The target was dihydropteroate synthase, an enzyme of folate synthesis, from Candidatus Kinetoplastibacterium. The site was a mostly helical surface where hydrophobic side chains lay among charged ones, chiefly lysines.

Target sequence: MDKKFQCGRFEFSLNRPIVMGIINVTPDSFSDGGAYSSIDAAIEHAYKMIDDGVDILDIGGESSRPGSDRVSTSEELKRLLPLIESLKDCGVPLSVDTYKPDVMKSVIDMNVDMINDICGFTLPGSLETVSSSNCGLCVMYMNGDINNMHNCFPDMNVVREANIFFTKQLNRLLKYNSNIKDRIVLDPGLGFGKTIEQNYYLINQLEKLKVFSCPLMIGASRKSMIGKLVDRSVSERLCASVSCALISVMYGANIVRVHDVAETVDSLKILNAIKQGSYTHEAG

Starting minibinder, 65 residues: RKERRAALPPEYQKKFEPAEKIVSVVYGEDELSDDEDDKLVDEYMEPFDLLTPEEIQLMSKVLAN

At the start, binder helix 2 rested against target T167, L170, L174, V211 and F212, while helix 3 met the regions around target R160 and K208. Each candidate was made from the best design so far, the reference, and compared with it. Every structure and binding effect here was computed rather than measured.

## Candidate 1: G28->L

Binder G28, in a loop that grazed target N171, became leucine. Predicted affinity fell sharply, and the model could not place the binder reliably. The loop may have needed glycine's flexibility or small size.

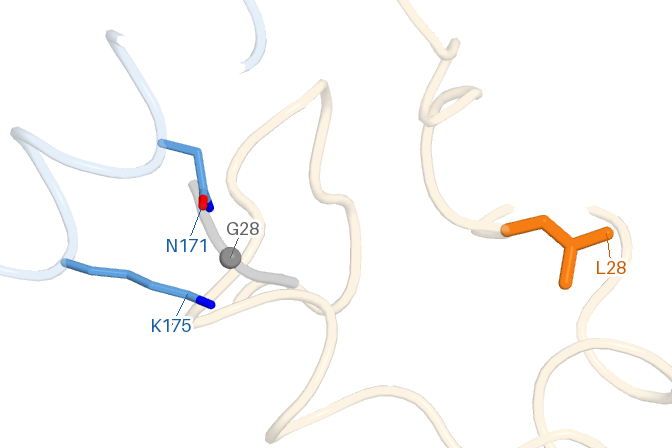
G28->L overlaid on the reference pose, with the old residue in gray, the new in orange, and target N171 and K175 in blue. The close-ups each come from a single predicted structure, whose polar contacts are dashed; some don't hold up in repeat predictions, and the text doesn't count them.

## Candidate 2: D38->E

This edit lengthened binder D38, a helix 3 residue lying against target I164. Predicted affinity rose, making this the reference. E38 lay along target R160 and formed a salt bridge with it, while binder D37 gained one with target K168. The extra methylene probably brought the carboxylate within reach of the arginine.

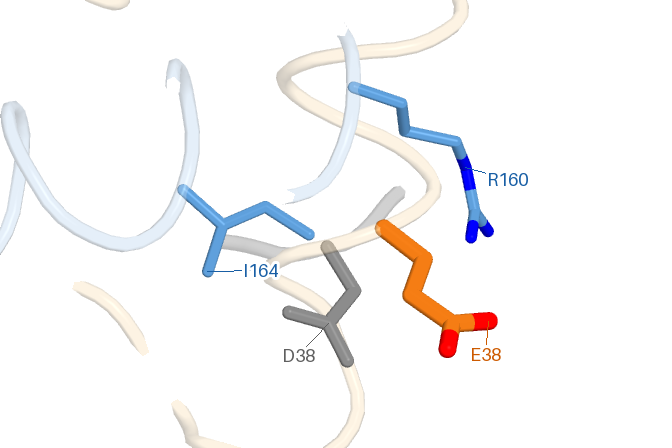
D38->E with target R160 and I164.

## Candidate 3: S60->F

In binder helix 4, S60 had no lasting contact with the target and was replaced by phenylalanine. The candidate scored far below the reference and had no dependable binding arrangement. In this sequence, the large ring was apparently hard to accommodate.

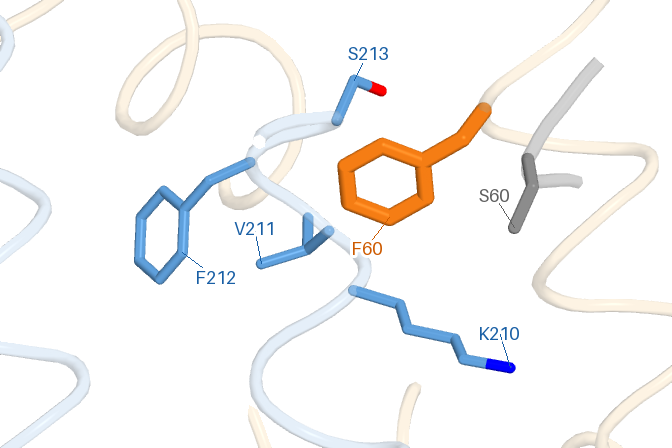
S60->F overlaid on the reference pose, with target K210, V211, F212 and S213.

## Candidate 4: I56->Y and A64->L

Two binder residues were enlarged: I56 in helix 4, which brushed target E207, and loop residue A64, which skimmed target K3 and S213. Together the edits were predicted to destabilize the complex severely. No trustworthy placement emerged, and added bulk at either position could have been responsible.

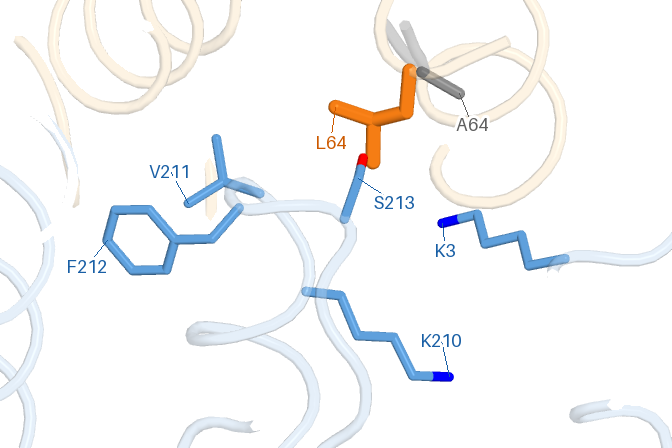
A64->L overlaid on the reference pose, with target K3 and K210 through S213.

## Candidate 5: A19->R

Arginine replaced binder A19, which lightly touched target V211 from helix 2. By the model, this candidate was much less likely to bind, and its position on the target was uncertain. A long, positive side chain may have fitted poorly beside a hydrophobic patch bordered by lysine.

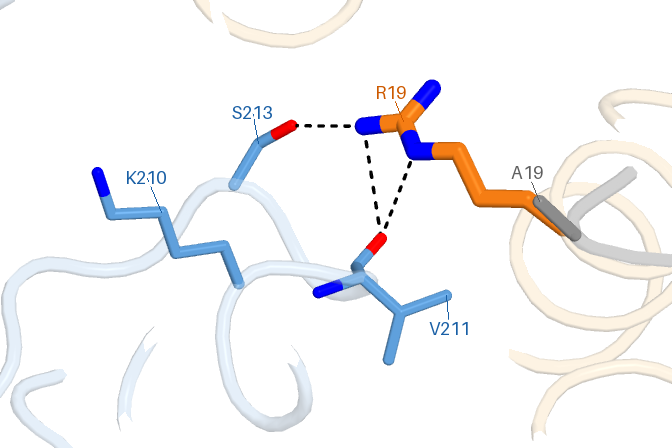
A19->R with target K210, V211 and S213.

## Candidate 6: V23->I and M45->E

These edits changed binder V23, in marginal contact with target V211 from helix 2, and M45, which pressed against target V159 and R160 from helix 3. Predicted affinity decreased greatly, with no convincing complex to inspect. Putting a charge in methionine's nonpolar contact was a plausible cause, though the two edits were not separated.

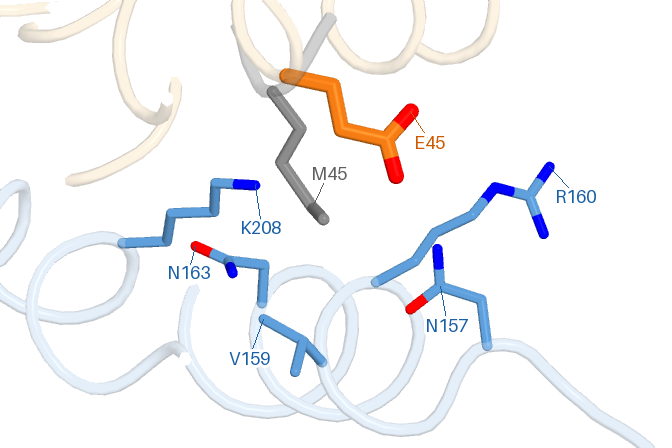
M45->E overlaid on the reference pose, with target N157, V159, R160, N163 and K208.

## Candidate 7: V23->M

Binder V23, at the edge of target V211, was now changed alone, to methionine. The result scored below the reference. M23 reached target F212, but binder D37 lost its packing against target K168, E38 its salt bridge to target R160, and Y44 its hydrogen bond to the target K208 backbone. Fitting the longer side chain probably shifted helix 3, so the new contact cost more than it gave.

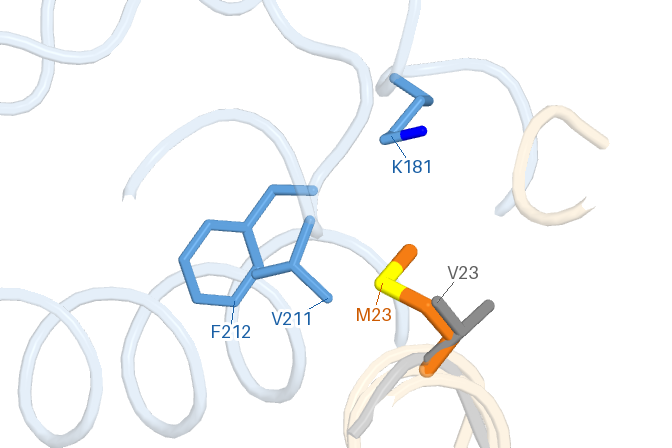
V23->M with target K181, V211 and F212.

## Candidate 8: I56->R

Binder I56, which only just reached target E207, became arginine. The edit was predicted to stabilize the complex and was carried forward. R56 settled against E207 and formed a salt bridge, suggesting that this acidic spot suited a long, positive partner. Elsewhere, binder Y27 gained a hydrogen bond to the target F212 backbone, and binder L32 met target N171.

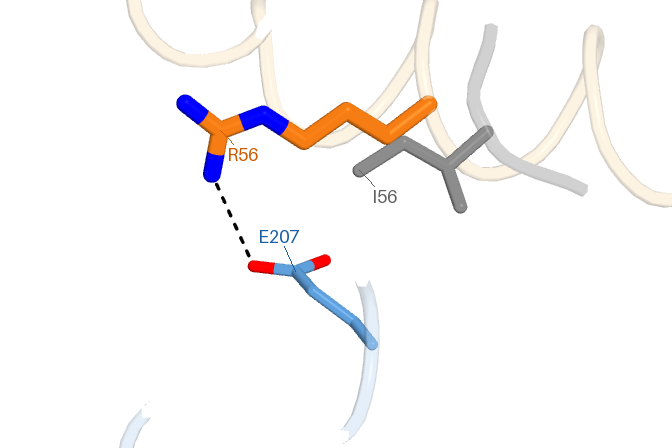
I56->R with target E207.

## Candidate 9: E38->F and Y44->M

Both edits lay in binder helix 3. E38 had paired with target R160 and touched I164, while Y44 had rested on target K208 and V211 and hydrogen-bonded to the K208 backbone. Predicted affinity fell steeply, and the model found no reliable fit. Neither replacement could preserve those polar interactions, a likely cost, although each edit's share remained unknown.

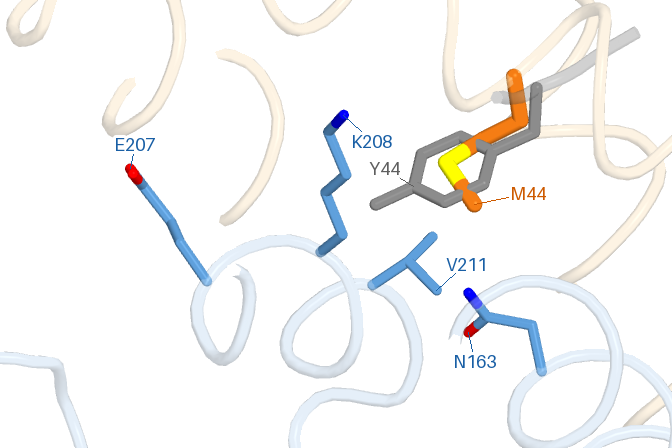
Y44->M with target N163, E207, K208 and V211.

## Candidate 10: F48->H

Histidine replaced binder F48, whose ring lay across target E207 and K208 from helix 3. The candidate scored far below the reference. H48 touched the same residues, so the contacts alone did not explain the loss. Perhaps the smaller, more polar ring covered their hydrocarbon stems less well.

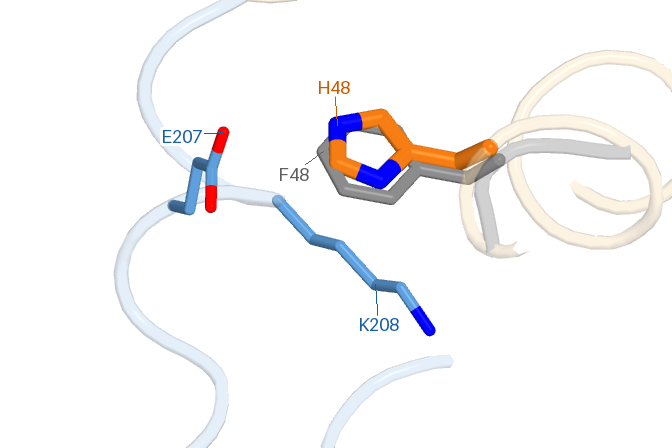
F48->H with target E207 and K208.

## Candidate 11: D42->Y

Binder D42, in helix 3, formed a salt bridge with target R160 before this change to tyrosine. Predicted affinity decreased. Y42 made no persistent contact, and binder E38 also lost its bridge to R160. The two acids may have worked together to position the arginine.

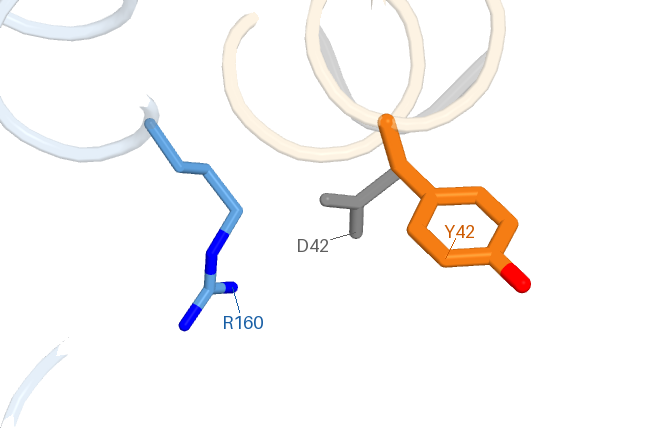
D42->Y with target R160.

## Candidate 12: S60->F

Phenylalanine was tried again at binder S60, which now brushed target K210. This time predicted affinity increased, and the candidate became the reference. F60 nestled against target E207, K210 and V211, although binder V26 and D37 lost their packing against target T167 and K168, respectively. Only I56->R distinguished this sequence from candidate 3. R56 may have held helix 4 where the ring could fit, an example of one edit's value depending on another.

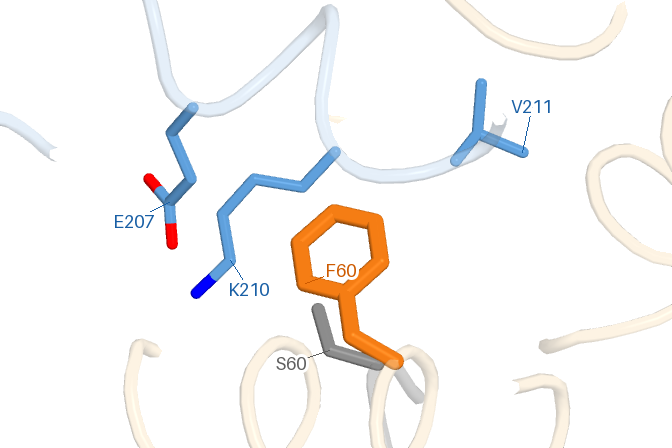
S60->F with target E207, K210 and V211.

## Candidate 13: E38->Q

This edit removed the charge from binder E38, which bridged to target R160 and touched I164. Predicted affinity was essentially unchanged, and the reference kept E38. Q38 lay against R160 and hydrogen-bonded to it, with mixed gains and losses elsewhere. Since glutamine matched glutamate, which had outscored aspartate, reach and polarity seemed to matter more than charge.

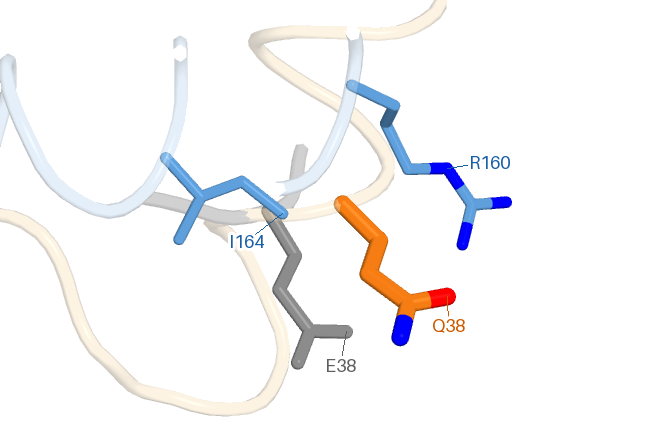
E38->Q with target R160 and I164.

## Candidate 14: M45->Q

Binder M45, then in contact with target V159, R160 and N163, became glutamine. The model judged binding far less likely. Q45 gave up those contacts and touched target I164 instead. Glutamine is similar in length but polar, so the position probably needed hydrophobic character, a reading also consistent with candidate 6.

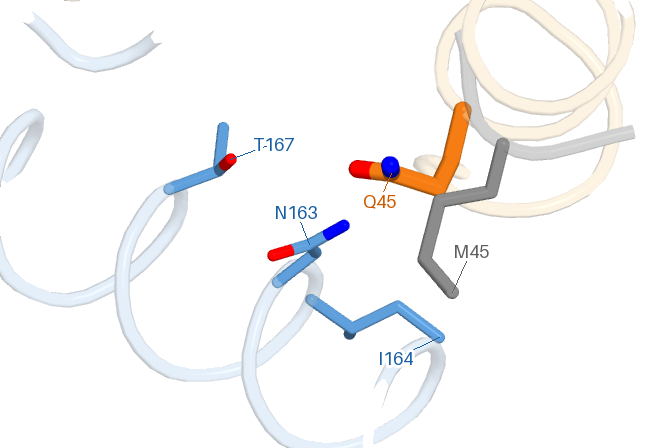
M45->Q with target N163, I164 and T167, the reference binder overlaid on the new pose.

## Candidate 15: L32->Y and D37->I

Binder loop residue L32 had rested on target T167 and N171, and D37 in helix 3 had touched target I164 and paired with K168. With tyrosine and isoleucine in their places, predicted affinity rose, and both edits entered the reference.

Y32 had no stable contact, whereas I37 packed against target T167 and K168. Binder V25, Y27 and D42 gained packing against target T167, K181 and R160, respectively, while other contacts lapsed, including Y27's hydrogen bond to target F212. Nonpolar packing at position 37 may have outweighed the lost salt bridge, but neither edit was tested alone.

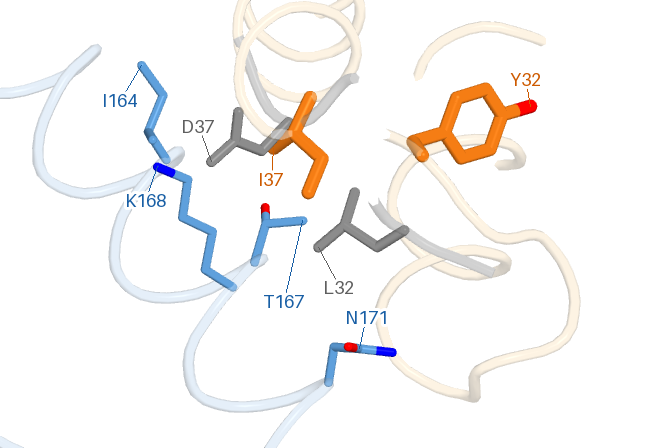
D37->I and L32->Y with target I164, T167, K168 and N171.

## Candidate 16: D30->L

Leucine replaced binder D30, a loop residue without a regular partner on the target. The candidate scored about level with the reference, which kept D30. L30 also stayed clear of the target, probably explaining the indifference.

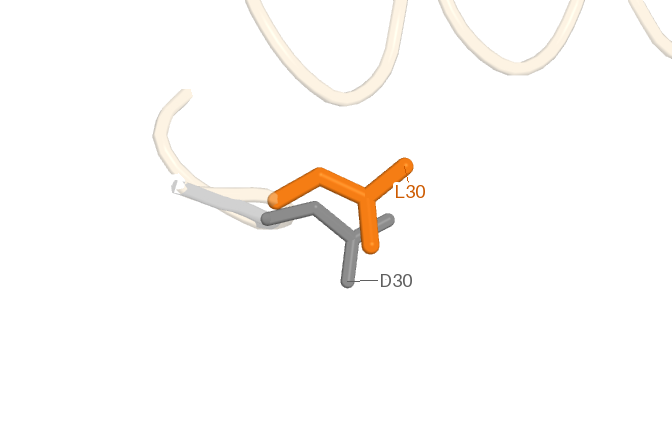
D30->L, with no target residue near enough to draw.

## The final design

Candidate 15 was the best overall, with predicted affinity far above the start and a confidently modelled interface. It carried L32->Y, D37->I, D38->E, I56->R and S60->F.

Final sequence: RKERRAALPPEYQKKFEPAEKIVSVVYGEDEYSDDEIEKLVDEYMEPFDLLTPEERQLMFKVLAN

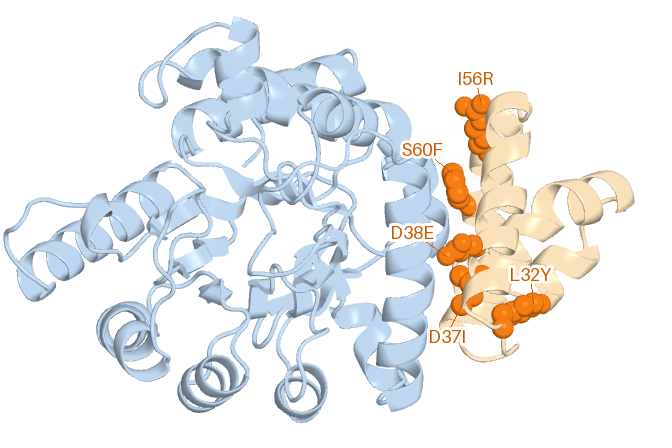
The final complex, with the target in pale blue, the binder in pale orange, and side chains that differ from the start as orange spheres.

The predictions favored a binder built around nonpolar packing. Binder I22 and V26 covered target L170, V211 and F212, V25 and I37 met target T167, and Y27 reached target L174 and K181. Methionine suited position 45, against target V159 and R160, and phenylalanine suited position 48, across target E207 and K208. Binder Y44 added both a ring and a hydrogen bond to the target backbone, while F60 was favored only alongside R56.

Around this packing, the model preferred complementary polar groups: an acid at binder position 42 and a long polar side chain at 38 for target R160, and arginine at 56 for target E207. Binder E31, D34 and D49 paired with target K175, K168 and K208, respectively, although those positions were never varied.

The predictions argued against polar replacements at binder positions 45 and 48, and against the larger side chains tried at 19, 23, 28 and 42. Above all, they favored adding contacts in ways that left the main packing and polar anchors of helix 3 in place.